Side-chain replacements in a minibinder against a bacterial DUF2442 domain-containing protein

The starting design was a 91-residue minibinder that lay against a bacterial DUF2442 domain-containing protein through three strands and their neighboring loops. All structures and binding effects described here were computed, and none was measured.

Target sequence: MDRATPLIRSVATPAHARVSIDASDGNRYEADLSSLSAVYCFPPDAAEWSRVSIDSDGLALVWASGFEVHVDQIIGLATRAEPIASRMVRS

Starting design: SEEFIELILEEIRELLEEYLGDEGAEEVIEEILEEVRERLQNRGRVTIRRVYGDKRLRLSVQTNFRKGVAILRLYDANKNLVFPPVTVTLQ

The two are predicted to dock like this:
């Protein structure tokens, strides 16, 4: 029914316009954000892309340019989602 | 565009009035609207955090001025969306 918004715990930038996040729901999401590249402040290259921060509430990724993407957008654009810690705790 | 900003502010007012639900909230709502108006003059993204009574809110305004589209997100104290994200479009 209702779900708490997954919070971003960590982020990696495997390539320009791509992100990989570990979320509080126990999943890792990998997303292609290139569909957002028309936004004025979209970071233009891999170096600026890699300087991403996680918002203090964990709800969004932010860049110094002013570009921002919210966790719901990341999940909606995810090409891959997988459990983070399943290999460490087997039942 | 001043017209687009006014459309955004009117929608934000409606969301805040519904969430806060209290006649006493008018002052904090106007403070939020004025802060959003001021910050949208210079950027496409605004995040506002406030506490009113026992309610905490985080308002996110994600704007693409070139396309005339904004997405509004209002989160409660548990970081849940109070409503589904709201899209504002300039015709």
């Amino acid at each position: 029914m209702d779900r708490a918004t997954p919070l971003i715990r960590s982020v990696a930038t495997p390539a320009h316009a791509r992100v990989s996040i570990d979320a509080s729901d126990g999943n890792r999401y990998e997303a292609d954000l290139s569909s957002l590249s028309a936004v004025y402040c979209f970071p233009p290259d891999a170096a600026e892309w890699s300087r991403v921060s996680i918002d203090s509430d964990g709800l969004a990724l932010v860049w110094a340019s002013g570009f921002e993407v919210h966790v719901d957008q990341i999940i909606g654009l995810a090409t891959r989602a997988e459990p983070i810690a399943s290999r460490m705790v087997r039942s | 565009s001043e017209e687009f900003i006014e459309l955004i502010l009117e929608e934000i007012r409606e969301l805040l009035e519904e969430y806060l639900g209290d006649e006493g909230a008018e002052e904090v709502i106007e403070e939020i609207l004025e802060e959003v108006r001021e910050r949208l003059q210079n950027r496409g993204r605004v995040t506002i955090r406030r506490v009113y009574g026992d309610k905490r809110l985080r308002l996110s305004v994600q704007t693409n001025f070139r396309k005339g589209v904004a997405i509004l997100r209002l989160y409660d104290a548990n970081k849940n969306l109070v409503f589904p994200p709201v899209t504002v479009t300039l015709q």

The binder's Arg49, on the first strand, and Arg58, on the second, formed salt bridges with target Asp55 and Asp57. Further along the second strand, Ser60 hydrogen-bonded to target His70, and Gln62 to target Gln73 and the backbone of Glu68. On the third strand, Arg73 lay against target His70 and paired with Asp72, while Tyr75 covered target Leu59. In the binder's loops, Arg45 paired with target Glu68, and Lys79 reached target Thr5, Leu7, Asp57 and Leu59. Each round altered the best design so far, called the parent sequence, and was judged against it.

Round 1 changed binder arginine 45 to leucine and arginine 49 to glutamine, and predicted binding was reduced. Arg45 had formed a salt bridge with target Glu68 and a hydrogen bond to the backbone of Gly66, while Arg49 had engaged target Asp55, Ser56 and Asp57. The variant could not be placed reliably on the target. Removing two positive charges from an acidic surface was a plausible cause, although their effects could not be separated. The starting design remained the parent sequence.

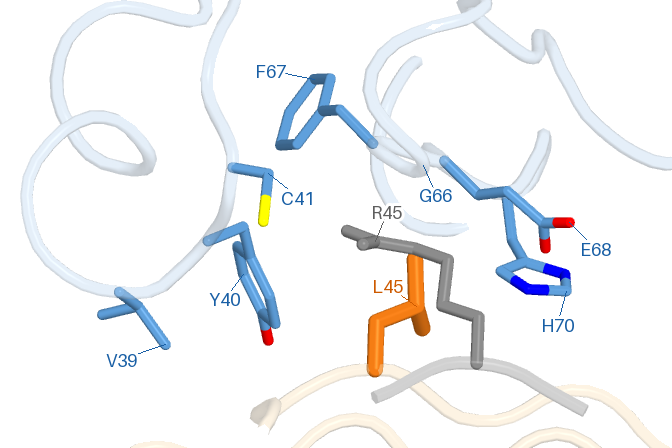
Arginine 45 to leucine near target Gly66, Glu68 and His70, with the old side chain in gray, the new one in orange and target residues in blue. Here and below, any dashes link polar atoms that lie close in one sampled model; the text counts only contacts that most of the models share.

Round 2 combined arginine 49 to histidine with asparagine 64 to glutamine, a pair predicted to stabilize the complex. His49 gave up the arginine's salt bridges and its bond to target Ser56, but hydrogen-bonded to Asp57. On the second strand, Asn64 had only grazed target Val39, whereas Gln64, longer by one methylene group, rested against both Val39 and Tyr40. The added reach may have outweighed the lost charge pairing, but neither replacement was tested alone here. Both entered the parent sequence.

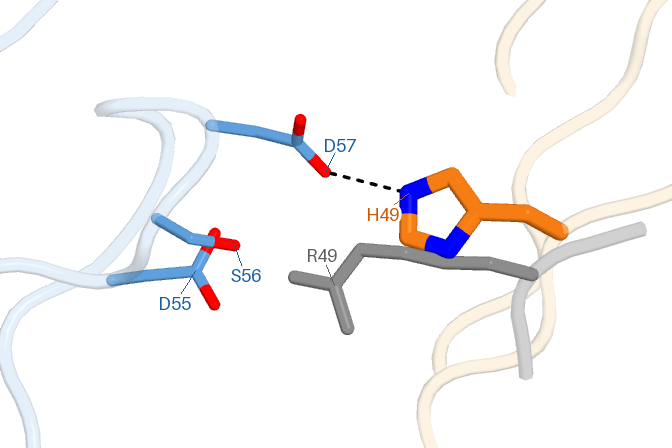
Arginine 49 to histidine beside target Asp55, Ser56 and Asp57.

In round 3, valine 61 to isoleucine and glutamine 62 to leucine, both on the binder's second strand, were computed to be strongly unfavorable. Val61 had made only marginal contact with target Glu68. Gln62 had nestled among target Tyr40, Glu68 and His70, with hydrogen bonds to the Glu68 backbone and to Gln73. No dependable binding arrangement emerged for the variant. Leucine has no side-chain amide to make such bonds, which made it the likelier cause, though a contribution from Ile61 was not excluded. Both were discarded.

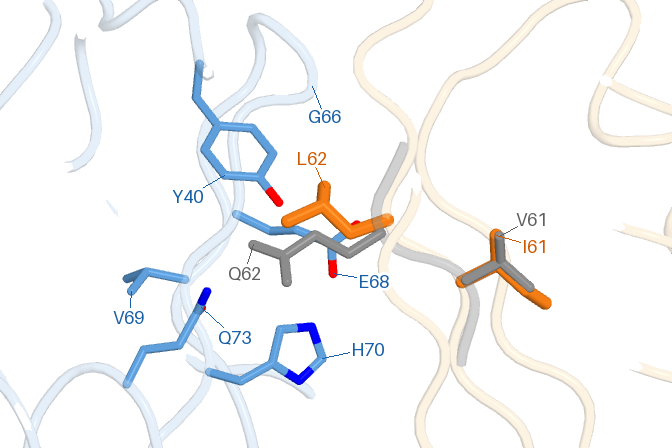
Glutamine 62 to leucine and valine 61 to isoleucine, laid onto the earlier design's pose near target Tyr40, Glu68, His70 and Gln73.

Round 4 introduced serine 60 to methionine and asparagine 80 to valine, and the result was superior by the score. In the parent sequence, Ser60 only brushed target Glu68 and His70; the longer Met60 settled against Leu59 and His70. In a binder loop, Asn80 had skimmed target Arg3, Ala4 and Thr5, and Val80 made firmer contact with Arg3. Meanwhile, binder Arg58 lost its salt bridge to target Asp55 and its contact with Leu59. Both replacements put nonpolar groups where polar ones had contributed little, which probably explained their joint benefit. They were carried forward together.

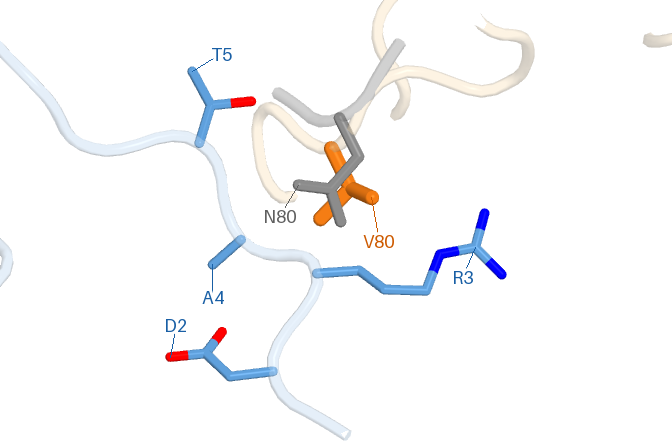
Asparagine 80 to valine next to target Arg3, Ala4 and Thr5.

The single replacement in round 5, glutamine 62 to arginine, was predicted to diminish binding sharply. The glutamine had fitted among target Tyr40, Glu68 and His70 while hydrogen-bonding to the Glu68 backbone and Gln73, and with arginine the position of the binder became uncertain. A positive charge might seem suited to the vicinity of Glu68, but arginine is longer and its side chain cannot accept a hydrogen bond. Together with round 3, this suggested a need for the size and bonding pattern of glutamine. Gln62 was retained.

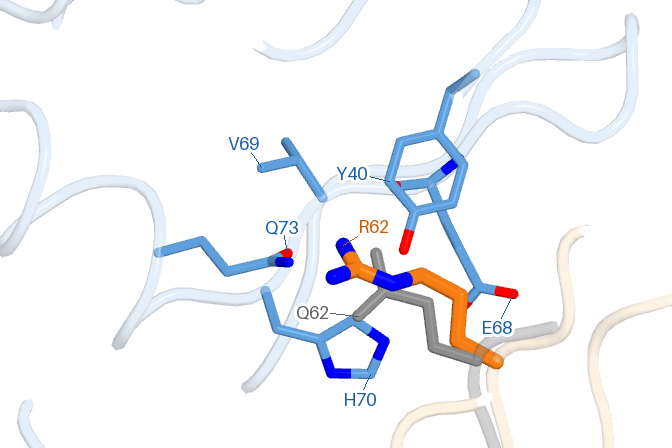
Glutamine 62 to arginine, laid onto the earlier design's pose among target Tyr40, Glu68, His70 and Gln73.

Round 6 changed arginine 58 to leucine on the second strand, and predicted binding improved. Leu58 stayed in contact with target Asp57 but could not keep the salt bridge. Elsewhere, binder Arg66 came against target Tyr40, and Val80 added contact with Ala4. Binder Gln62 and Gln64 both left Tyr40, and Arg45 lost a salt bridge it had by then formed with target Asp55. These mixed changes did not clearly explain the gain, but the charge at position 58 was evidently dispensable. Leu58 joined the parent sequence.

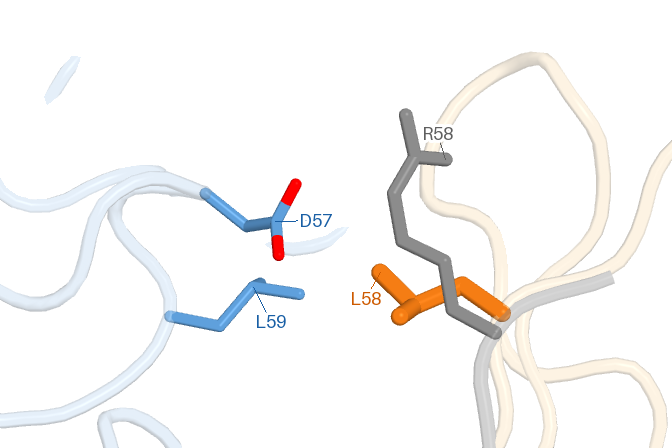
Arginine 58 to leucine beside target Asp57 and Leu59.

Round 7 changed the adjacent binder residue, leucine 57, to phenylalanine, which was predicted to destabilize the complex greatly. Neither side chain touched the target consistently, yet the interface shifted. Binder Gln62 lost its contact and backbone hydrogen bond with target Glu68, and Arg45 left target Val62. New interactions appeared between binder Arg45 and target Asp55, binder Leu58 and target Leu59, and binder Tyr75 and target His70, but apparently did not compensate. The larger ring may have disturbed the seating of the second strand from within the binder. The replacement was dropped.

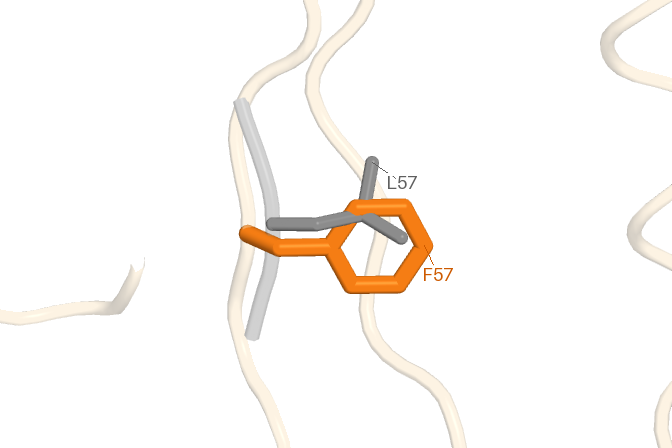
Leucine 57 to phenylalanine, with no target residue close enough to be drawn.

Round 8 paired two loop replacements, arginine 66 to leucine and valine 82 to alanine, and left predicted binding essentially unchanged. Leu66 leaned on target Tyr40 as Arg66 had done, and position 82 made no lasting target contact in either form. The tyrosine contact therefore seemed not to require a positive charge. The parent sequence stayed as it was.

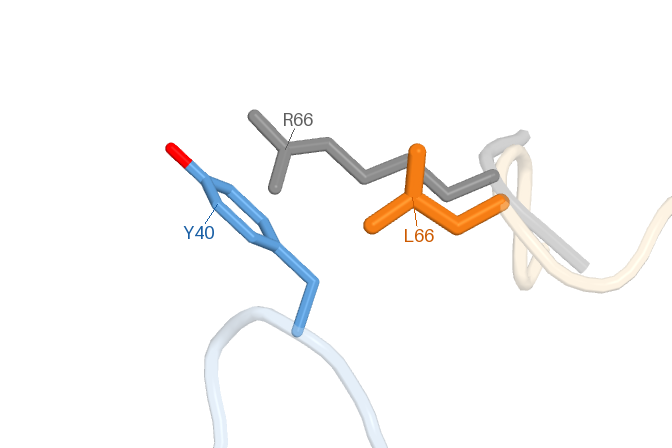
Arginine 66 to leucine against target Tyr40.

Round 9 made two replacements, leucine 58 to tyrosine and valine 80 to leucine, and the variant was far inferior by the score. Leu58 had lain against target Asp57, and Val80 against target Arg3 and Ala4. No trustworthy complex was obtained with the new residues. Either the rigid ring at position 58 or the longer branched chain at position 80 may have fitted poorly, and the pair did not reveal which. Neither was kept.

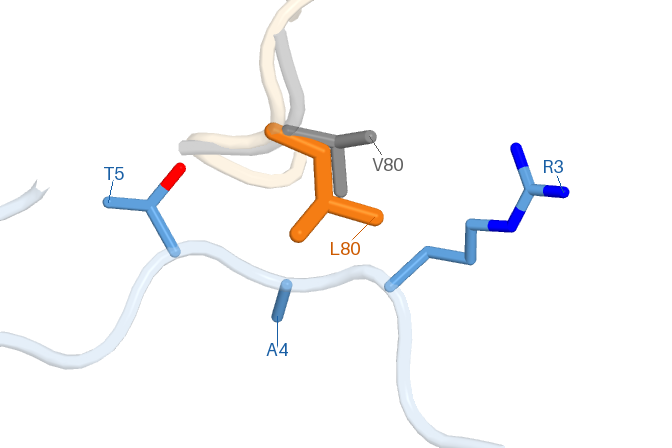
Valine 80 to leucine, laid onto the earlier design's pose near target Arg3, Ala4 and Thr5.

Round 10 returned histidine 49 to arginine, with no appreciable effect on predicted binding. A salt bridge to target Asp57 took the place of the histidine's hydrogen bond to the same residue, so either polar partner appeared adequate. This hinted that Gln64 had supplied the gain in round 2, although the surrounding sequence had since changed. His49 stayed in the parent sequence.

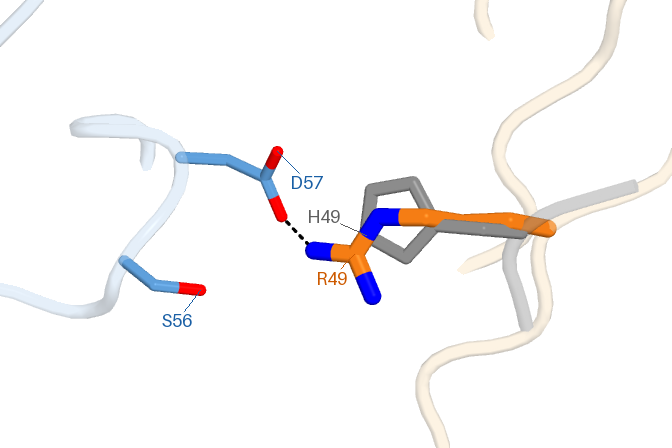
Histidine 49 to arginine beside target Ser56 and Asp57.

In round 11, methionine 60 to leucine was computed to be highly unfavorable. Met60 had spanned target Leu59 and His70, and the leucine variant had no well-defined placement. Both residues are nonpolar and similar in volume, which pointed to shape as the problem. Leucine is shorter and branched, and may have been unable to follow the path of the flexible methionine. Met60 was retained.

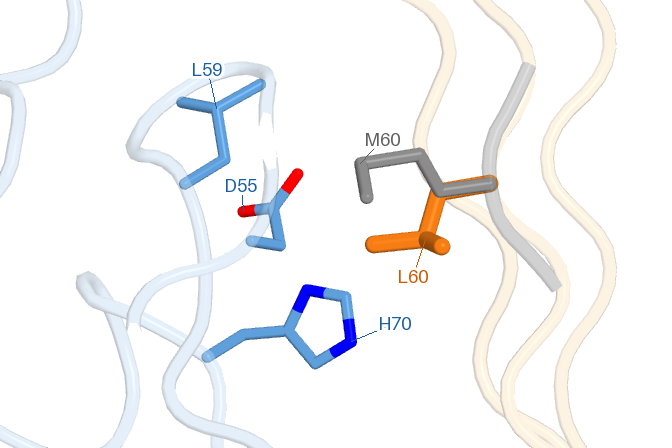
Methionine 60 to leucine, laid onto the earlier design's pose near target Asp55, Leu59 and His70.

Round 12 changed arginine 45 to histidine, and predicted binding was greatly reduced. Arg45 had touched target Val62 and formed a salt bridge with Glu68; His45 kept only a simple contact with Glu68. Binder Gln62 also lost its contacts with target Glu68 and His70, including the backbone hydrogen bond, while binder Tyr75 gained a hydrogen bond to His70. The shorter, largely neutral histidine seemed unable to anchor this part of the interface, and it was not adopted.

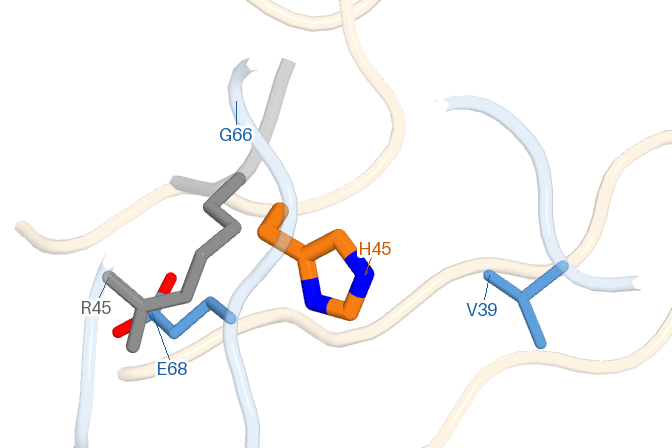
Arginine 45 to histidine near target Val39, Gly66 and Glu68, with the old binder laid onto the new pose.

Round 13 combined lysine 67 to methionine with arginine 73 to tyrosine and was predicted to destabilize the complex severely. Binder Lys67, in a loop, had scarcely reached target Ala38. Binder Arg73 had rested on target His70, hydrogen-bonded to it and formed a salt bridge with Asp72. The variant could not be docked with any certainty. Tyrosine cannot supply that salt bridge, making position 73 the more probable source of the loss, though it was not isolated. Both replacements were discarded.

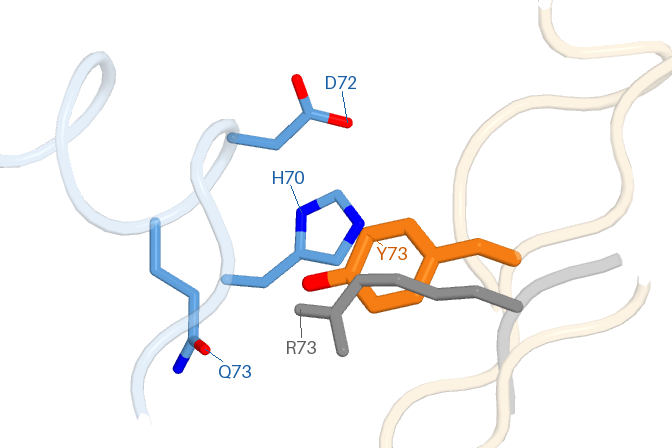
Arginine 73 to tyrosine facing target His70, Asp72 and Gln73.

Round 14 tested methionine 60 to phenylalanine, which proved far inferior by the score. In place of the methionine's fit against target Leu59 and His70, the prediction gave no reliable arrangement. The small serine had been tolerated here, whereas leucine and phenylalanine were not, consistent with a narrow space that admitted a slender chain but not branched or aromatic bulk. The parent sequence kept Met60.

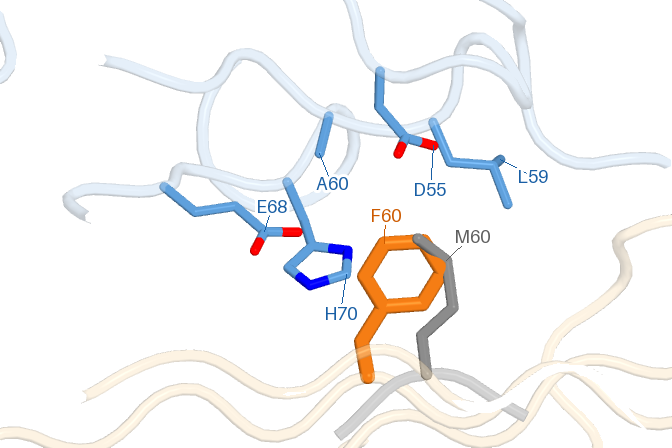
Methionine 60 to phenylalanine among target Leu59, Glu68 and His70.

In round 15, arginine 43 to phenylalanine together with arginine 73 to glutamine was predicted to diminish binding greatly. Binder Arg43 lay in a loop and had no persistent target contact, whereas Arg73 had engaged target His70 and Asp72. The variant's binding mode was unresolved. Glutamine can hydrogen-bond but is shorter than arginine and uncharged, so loss of the Asp72 pairing was a reasonable explanation. An indirect effect of Phe43 remained possible, and neither replacement was kept.

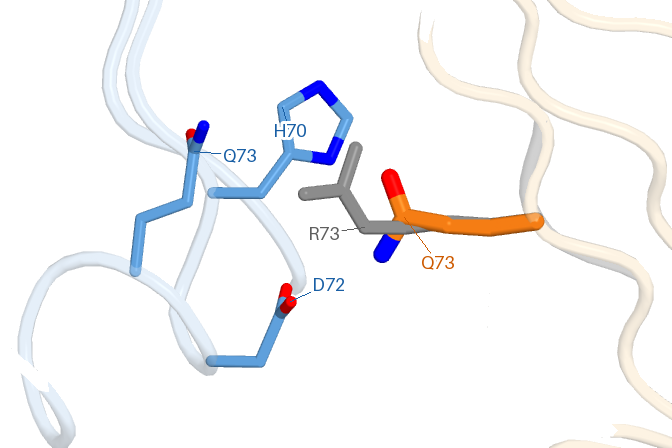
Arginine 73 to glutamine, laid onto the earlier design's pose near target His70, Asp72 and Gln73.

Round 16 coupled arginine 45 to lysine with arginine 73 to glutamine, and the pair was computed to be strongly unfavorable. The two arginines had formed salt bridges with target Glu68 and Asp72, respectively, and without them no credible placement was found. Lysine preserves the charge but lacks the broad guanidinium group. Because Gln73 was also present in the binder, the result did not establish whether lysine alone would serve at position 45. The parent sequence was unaltered.

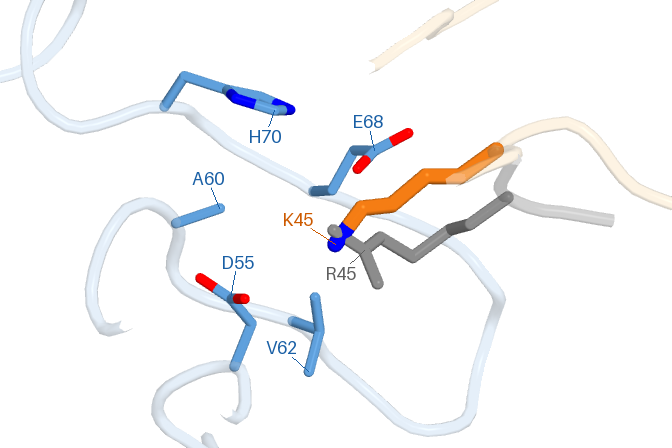
Arginine 45 to lysine, laid onto the earlier design's pose near target Asp55, Val62 and Glu68.

Round 17 changed glutamine 64 to alanine and arginine 73 to glutamine, and predicted binding fell steeply. Gln64 had contacted target Val39, which alanine would be less able to reach, and Arg73 had held target His70 and Asp72. The prediction again failed to settle on a complex. Every variant lacking binder Arg73 had fared badly whatever the accompanying replacement, which implicated that arginine without isolating it. Both replacements were rejected.

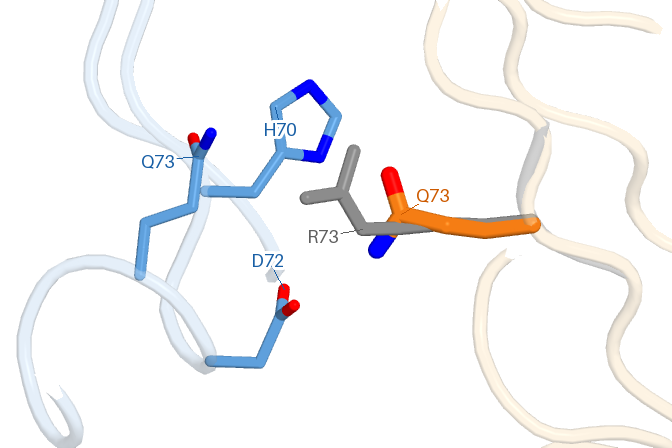
Arginine 73 to glutamine, laid onto the earlier design's pose beside target His70 and Asp72.

The best design overall was the one produced in round 6. It differed from the start by His49, Leu58, Met60, Gln64 and Val80, was far superior by the score, and had a confidently predicted interface.

Final design: SEEFIELILEEIRELLEEYLGDEGAEEVIEEILEEVRERLQNRGRVTIHRVYGDKRLLLMVQTQFRKGVAILRLYDANKVLVFPPVTVTLQ

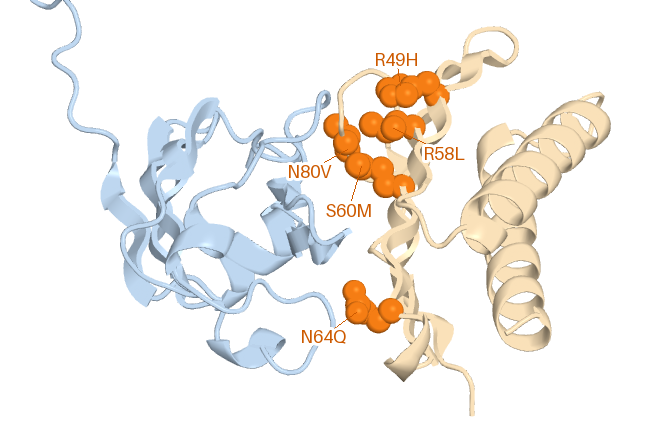
The whole final complex, with the target in pale blue, the binder in pale orange and the side chains that differ from the start as orange spheres.

For this target, the predictions favored a polar core of contacts along the surface running from its Glu68 to its Gln73. In the binder, this meant a long, positively charged arginine at position 45 for target Glu68, a glutamine at 62 for the Glu68 backbone and target Gln73, and probably an arginine at 73 for target His70 and Asp72. Around that core, they favored a slender methionine at 60 against target Leu59 and His70, and leucine at 58 beside target Asp57. Gln64 against target Val39 and Val80 against target Arg3 and Ala4 were also favored, each as part of a pair. Binder Tyr75 and Lys79 held the region around target Thr5 and Leu59 but were never varied. Position 49 accepted histidine or arginine as a partner for target Asp57, and position 66 accepted arginine or leucine against target Tyr40. The predictions argued against replacing the core polar residues, placing leucine or an aromatic ring at 60, enlarging 58 and 80 together, and adding bulk at binder position 57, even though it made no steady contact with the target.